# Mutating a minibinder against phosphoribosylglycinamide formyltransferase

The target is phosphoribosylglycinamide formyltransferase from Pseudomonadota.

Target sequence: MTRKIKTAILISGRGSNMQALIKASLDSDFPAQIVLVLSNKADATGLKFAEQNDIATAVIEHKKFANRQDFDQKIDEVLQSYQVELVCLAGFMRILSPQLVKKWHKKMINIHPSLLPNFKGANAVLDALNAQVKITGCTTHFVSEEVDSGEIILQSQVIIASDDNLASLSAKILDQEHLIYPHSLKIVCENLLKKI

Starting binder: SAKKAFDKIEKLAKKYGMEKEVYAFVMAFFYLGDDEILEKFFEKLSKKDPFGKELLEKFRKAKDPDSKYEFIKELLK

Modelled complex:
Amino acid sequence: MTRKIKTAILISGRGSNMQALIKASLDSDFPAQIVLVLSNKADATGLKFAEQNDIATAVIEHKKFANRQDFDQKIDEVLQSYQVELVCLAGFMRILSPQLVKKWHKKMINIHPSLLPNFKGANAVLDALNAQVKITGCTTHFVSEEVDSGEIILQSQVIIASDDNLASLSAKILDQEHLIYPHSLKIVCENLLKKI
Amino acid sequence: SAKKAFDKIEKLAKKYGMEKEVYAFVMAFFYLGDDEILEKFFEKLSKKDPFGKELLEKFRKAKDPDSKYEFIKELLK
Repeated sequence: MTRKIKTAILISGRGSNMQALIKASLDSDFPAQIVLVLSNKADATGLKFAEQNDIATAVIEHKKFANRQDFDQKIDEVLQSYQVELVCLAGFMRILSPQLVKKWHKKMINIHPSLLPNFKGANAVLDALNAQVKITGCTTHFVSEEVDSGEIILQSQVIIASDDNLASLSAKILDQEHLIYPHSLKIVCENLLKKI
Repeated sequence: SAKKAFDKIEKLAKKYGMEKEVYAFVMAFFYLGDDEILEKFFEKLSKKDPFGKELLEKFRKAKDPDSKYEFIKELLK
């Protein structure tokens, strides 16, 4: 009876955050139903995990499109065909067009391995380590046209120990990502359900 | 165990000028899971150091993506 938000997850690889989101969604009271896992790479191992949990998968290879707009239009068509209401980026390695981001305004979320607005960009974990700060973390946020700049949903702090290296810090941050991303998905879905 | 293997990889990467490759390797493991990127790192290191050859042989002996993942996960402890 409980209405759930139809959610898609976009991946490019193994998708450990996708796995955490799917696992949380197996709770019957969780307000999201994962209806689609979409990858831009056919060999993304996360697709098998989705299939093992009876979740539909789609592959849309960016290399088969002449331009980003055609690729993004195909993504949108597939999302619409599954009646998707919310999109989670979970290791999706393509920058989406401004048109797609605008269409999914407040309906597309991402996670970043820093305490935004600190350490935006692809090198966030290394930059935090090299800056010798004592605290970093991860941030969930709505996707905006400016990379890593949308409205923040949740953050979690990670202490950088004196003996941390890139691998140990990455592992600590990822553990927190696996906790806050499902919580953020729940929050966003609950807010969407209140408006229905 | 005590991060010994990854500390050794970082030291060798600095010695051989492979810092960018180490970063790509770690990000591929934690966030992408792309076995090709992971294997290329071991291939490059194997050409410069016997430890790299040992790691490449072990990685290739792991028969499927889950086994390769567990190998690297243990390596990075």

Every structure and binding effect described here is a computer prediction, not a measurement.

## The binder's second helix and the loop after it

Q: Binder F6, in helix 1, rests on target N165 and A167, and F30, in helix 2, covers target A167, S170, A171 and L174. The binder's loop residue L32 touches target S12 and forms a backbone hydrogen bond with target R14. What does F6I+F30K+L32D do?

A: The predicted effect is strongly negative, and the mutant cannot be placed reliably on the target. A charged lysine probably suits the largely nonpolar patch under F30 poorly, but the mutations cannot be judged separately.

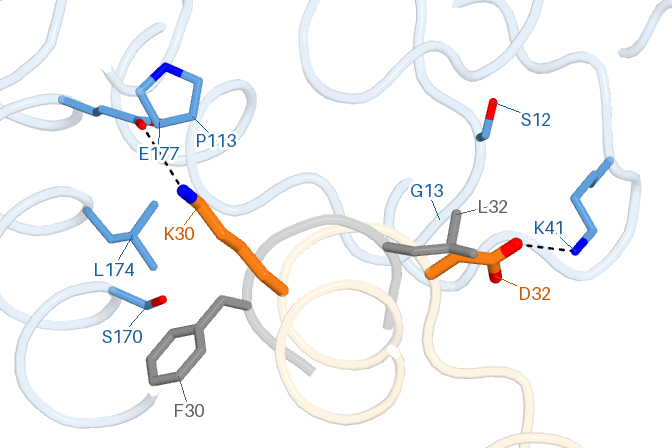
Binder L32D and F30K near target S12, G13, S170 and L174, with old side chains gray, new ones orange and target residues blue. In every panel, a dashed line is a polar contact in that particular model; the text follows the consensus of the predictions, so the two can differ.

Q: Binder Y31 lies against target P113, L174 and E177, hydrogen bonding to the last. Binder G33 grazes target R14, and P65, in helix 5, meets target T45. How does Y31N+G33E+P65T fare?

A: Again the predicted effect is strongly negative, with no dependable binding position. Losing the tyrosine's contacts, the glycine's flexibility or the proline's rigidity could each contribute.

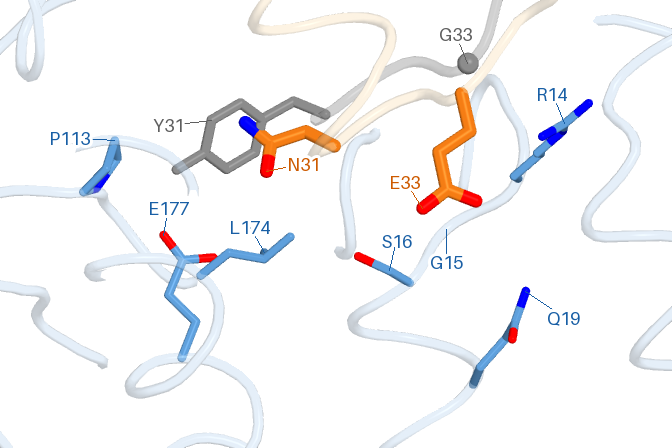
Binder Y31N and G33E near target R14, S16, P113, L174 and E177.

Q: What happens with L32Y alone, which puts an aromatic ring where the binder's leucine touches target S12 and R14?

A: The predicted effect is neutral. The tyrosine leans on target M93 and forms a backbone hydrogen bond with target G13, apparently an even trade. The starting design remains the incumbent, the best so far and the basis for the next mutant.

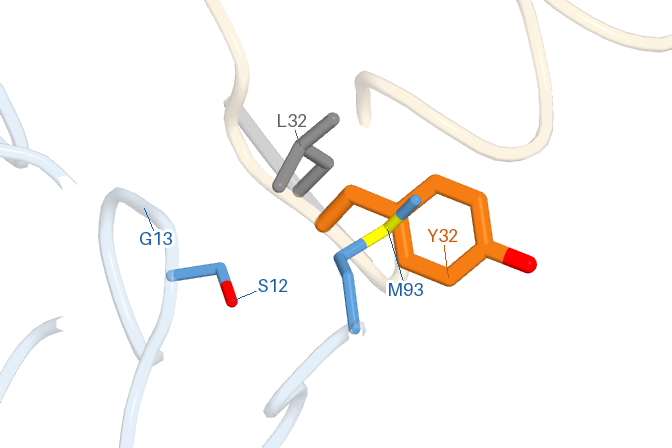
Binder L32Y with target S12, G13 and M93.

Q: F30Y+Y31T+L32Y repeats that mutation and changes the binder's two neighboring rings, which both touch target L174. What follows?

A: This mutant has a negative predicted effect. Binder Y30 keeps target S170, A171 and L174 but loses A167, while T31 only brushes target G91. Binder Y32 meets target M93, and E10 gains target N165. Since L32Y alone is neutral, the cost probably involves position 30, 31 or both.

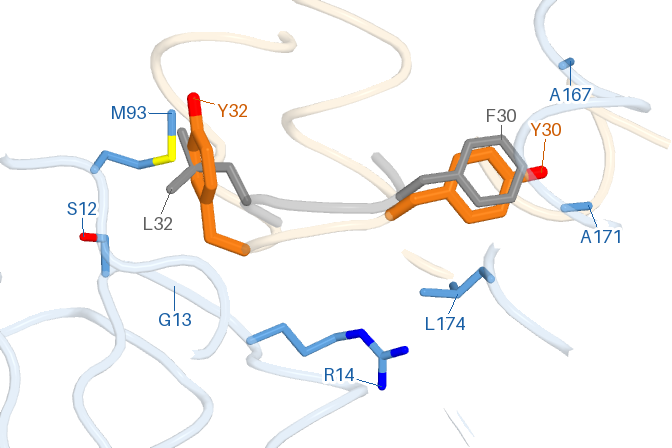
Binder F30Y and L32Y near target S12, M93, A167, A171 and L174.

Q: F30A removes the binder ring covering target A167, S170, A171 and L174. What is the result?

A: The predicted effect is negative and large, and no trustworthy complex emerges. A methyl group presumably leaves most of this patch uncovered. Because the mutation stands alone, it singles out F30 as important.

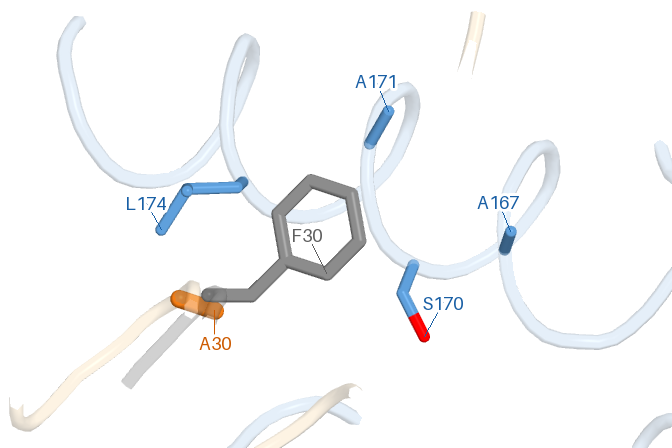
Binder F30A with target A167, S170, A171 and L174.

Q: The binder's loop residue D34 forms a salt bridge with target K41. What comes of removing its charge with D34N?

A: The prediction is essentially unchanged. The asparagine makes only glancing contact with target K41, so the bridge seems to contribute little, as is common for charge pairs exposed to water.

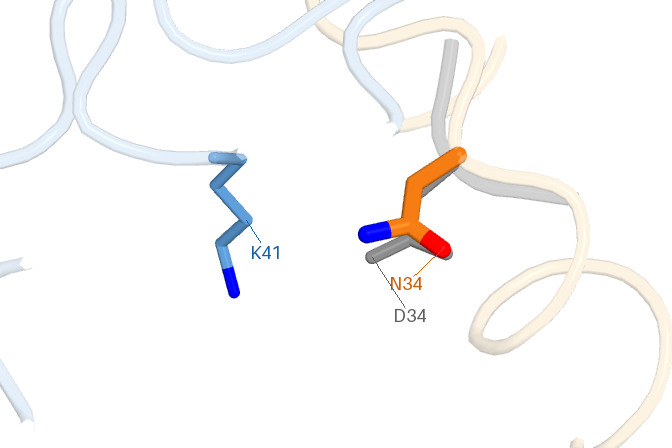
Binder D34N with target K41.

Q: F30L keeps a hydrophobic binder side chain over target A167, S170, A171 and L174. How does leucine compare with phenylalanine?

A: For leucine the predicted effect is negative, and the binder's placement becomes uncertain. Hydrophobicity alone appears insufficient; the ring's size and flat shape probably matter too.

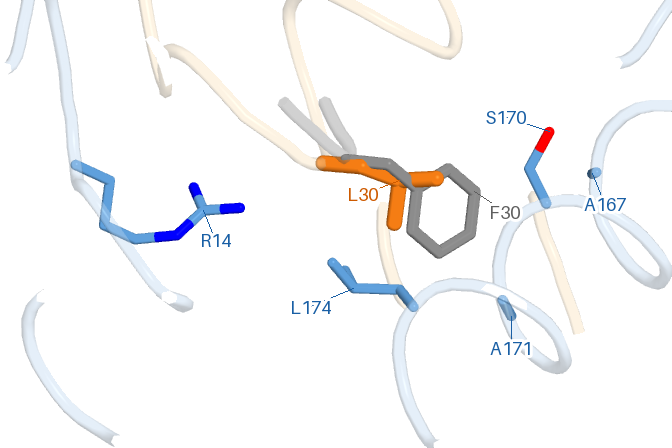
Binder F30L with target A167, S170, A171 and L174.

Q: Binder Y23 hydrogen bonds to the backbone of target A122 and touches target N123, L126 and L166. Binder Y31 still reaches target P113, L174 and E177, and L32 meets target S12 and R14. What does Y23N+Y31N+L32E do?

A: The predicted effect is positive, and this mutant becomes the incumbent. Binder N23 retains target L126 and L166, N31 only skims target M93 and A122, and V26 gains target A167. Binder E32 lies along target R14 and G15, hydrogen bonding to the backbone of G15 and S16 and to the S16 side chain.

Backbone NH groups at the start of a helix are good partners for a carboxylate, so the glutamate is a plausible source of the gain, though it is not tested alone. Y31N also appeared in the unfavorable Y31N+G33E+P65T, a reminder that a combination's outcome need not apply to each member.

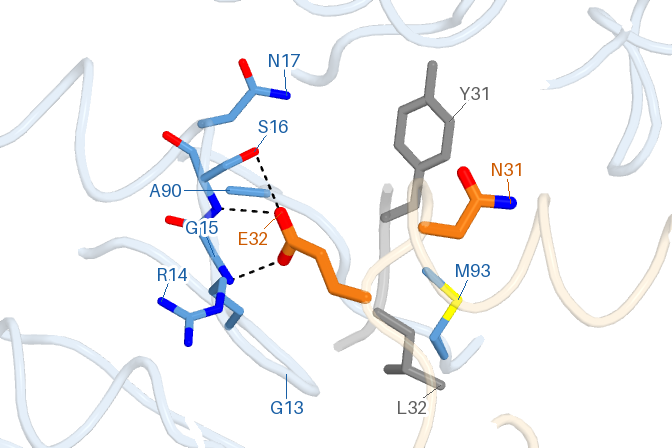
Binder L32E and Y31N near target R14, G15, S16 and M93.

Q: With those mutations in place, binder F30 still occupies the patch around target S170 and A171. How does F30L fare here?

A: Once more the predicted effect is negative. The binder shifts: L30 touches target S170 and A171 but misses A167 and L174, and its backbone hydrogen bonds to target S16.

Binder F6 and E10 gain target L166, and E19 gains target L126. However, binder V26 leaves target A167, P65 leaves target T45, and E32 loses its bond to target G15. The ring may help hold the whole binder in register.

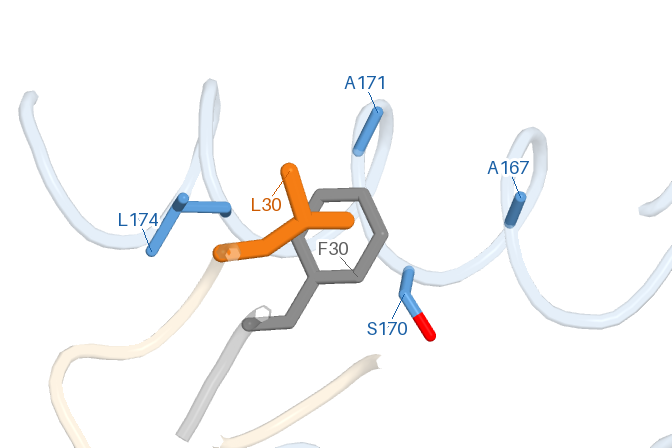
Binder F30L with target A167, S170, A171 and L174.

## The binder's flanking helices

Q: In helix 5, binder Y69 lies against target R14. What does Y69Q do to the incumbent?

A: Its predicted effect is negative. The glutamine still touches target R14 and adds a hydrogen bond to target T45, while binder F29 also gains contact with R14. But binder D66 loses its salt bridge to that arginine. An aromatic face may support the arginine better than a flexible amide does.

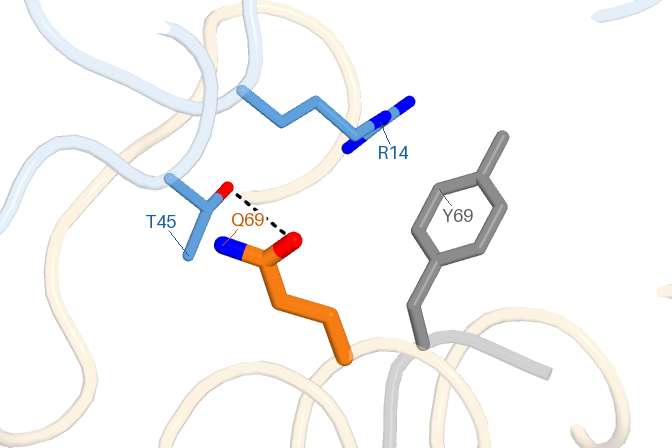
Binder Y69Q with target R14 and T45.

Q: In helix 1, binder F6 rests on target N165 and A167. What follows from adding a hydroxyl with F6Y?

A: A positive predicted effect makes this the new incumbent. The tyrosine keeps the same partners, binder M27 gains target N123 and L126, and E32 loses some contact with target G15. No hydrogen bond from the hydroxyl appears, so the local contacts do not explain the gain; a subtle reseating of the binder might.

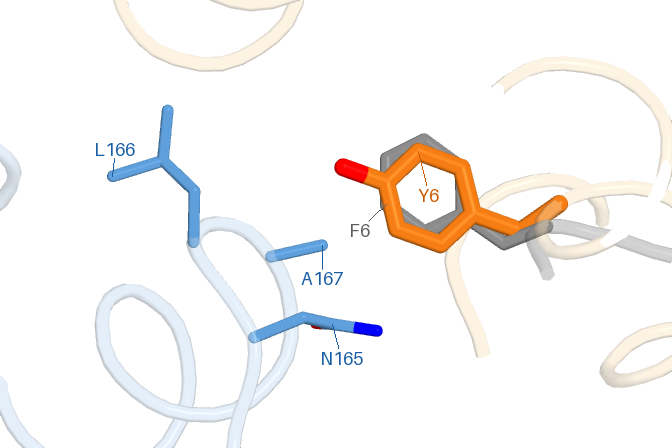
Binder F6Y with target N165, L166 and A167.

## The binder's central contacts and their surroundings

Q: Binder Y6 touches target N165 and A167, F30 covers target A167, S170 and A171, and N31 grazes target G91, M93 and A122. What is the effect of Y6F+F30L+N31R?

A: The predicted effect is negative, and the binder shifts. Its R31 forms a salt bridge with target E177 and backbone hydrogen bonds with target G15 and S16. Binder F6 adds target L166, but L30 loses target A167, and M27 leaves target N123 and L126. The arginine's new bonds apparently cannot offset reversing a favorable mutation and introducing F30L, which is unfavorable alone.

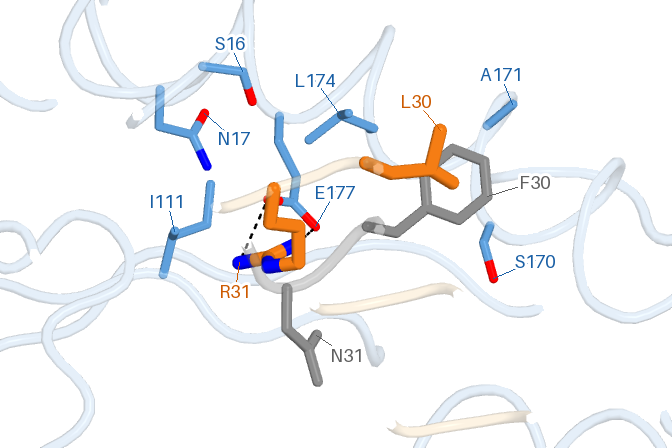
Binder F30L and N31R near target S16, S170, A171, L174 and E177.

Q: In the incumbent, the backbone of binder G33 hydrogen bonds to target K41. What does G33A do to this loop?

A: The predicted effect is positive, and G33A is carried forward. The alanine itself has no lasting target contact. Next door, binder E32 gains a hydrogen bond to the backbone of target R14, while losing its backbone-to-backbone bonds with target G13 and R14 and some contact with S16. Binder D34 now sits near the like-charged target D43.

These mixed changes do not clearly explain the gain. Alanine restricts the backbone more than glycine and may steady the loop that presents E32.

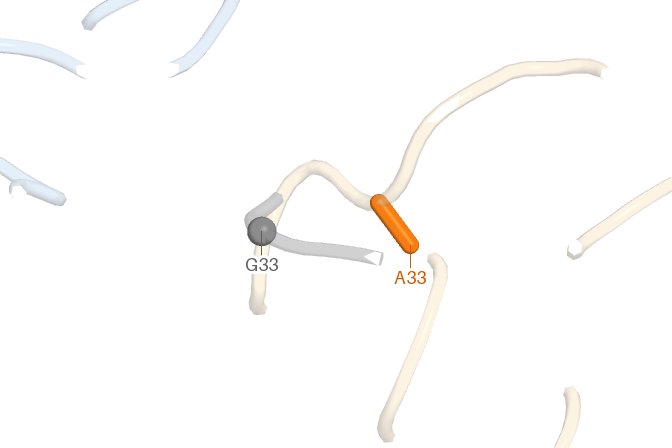
Binder G33A, with the old binder laid onto the new pose and no target residue close enough to be drawn.

Q: Binder D66 forms a salt bridge with target R14. How does D66N fare?

A: The predicted effect is negligible, and the incumbent stays. The asparagine hydrogen bonds to target R14, which seems to serve about as well. This also suggests that the lost bridge alone does not explain the Y69Q result.

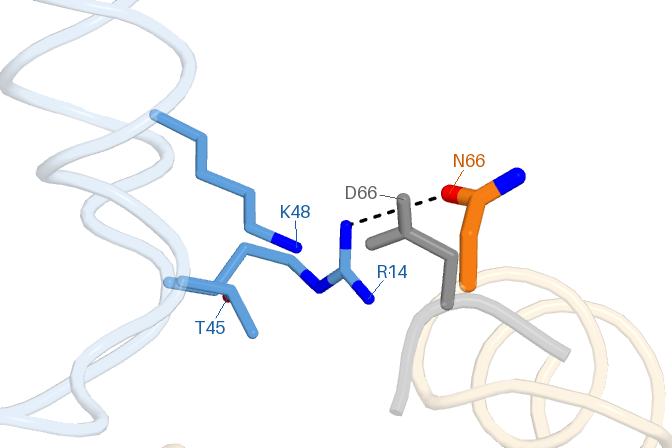
Binder D66N with target R14, T45 and K48.

Q: Binder V26 nestles against target L166 and A167, F30 covers target A167, S170, A171 and L174, and N31 brushes target M93. What does V26L+F30L+N31R do?

A: Here the predicted effect is strongly negative, with no reliable placement of the binder. F30L is a likely contributor, and a larger side chain at 26 may add crowding, though that is not tested separately.

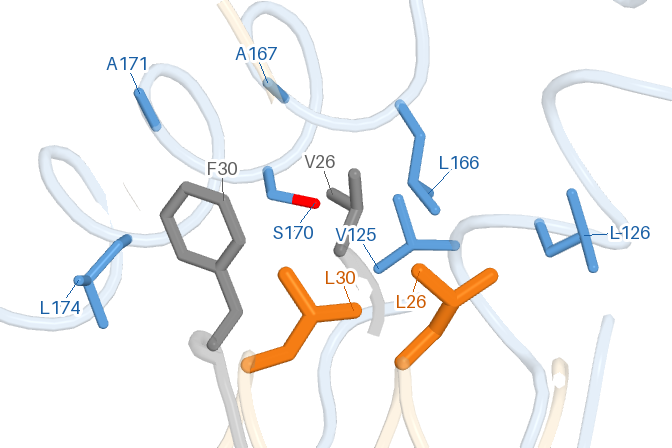
Binder F30L and V26L near target L126, L166, A167, S170 and L174.

## What the predictions favor

The best design carries F6Y+Y23N+Y31N+L32E+G33A. Its interface is modelled with confidence, and its predicted binding is far better than that of the starting design.

Final binder: SAKKAYDKIEKLAKKYGMEKEVNAFVMAFFNEADDEILEKFFEKLSKKDPFGKELLEKFRKAKDPDSKYEFIKELLK

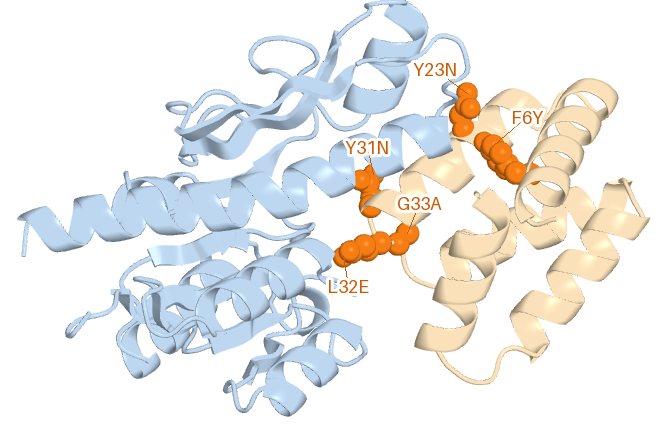
The whole final complex, with the target pale blue, the binder pale orange and side chains that differ from the start as orange spheres.

The predictions most clearly favor phenylalanine at binder position 30, over target A167, S170, A171 and L174. Around it, tyrosine at 6 and valine at 26 meet target A167, while binder N23 and M27 cover target L126 and its neighbors. The starting tyrosines at 23 and 31 can give way to asparagine, at least alongside L32E.

At target R14, G15 and S16, the favored design offers a hydrogen-bonding glutamate at binder position 32, followed by alanine at 33. Tyrosine at binder position 69 is preferred to glutamine against target R14. The binder's charges at 34 and 66 appear individually dispensable.

Above all, the predictions argue against shrinking binder F30, even to leucine, and against counting on new hydrogen bonds or salt bridges to repay the loss of a well-seated ring at 30 or 69.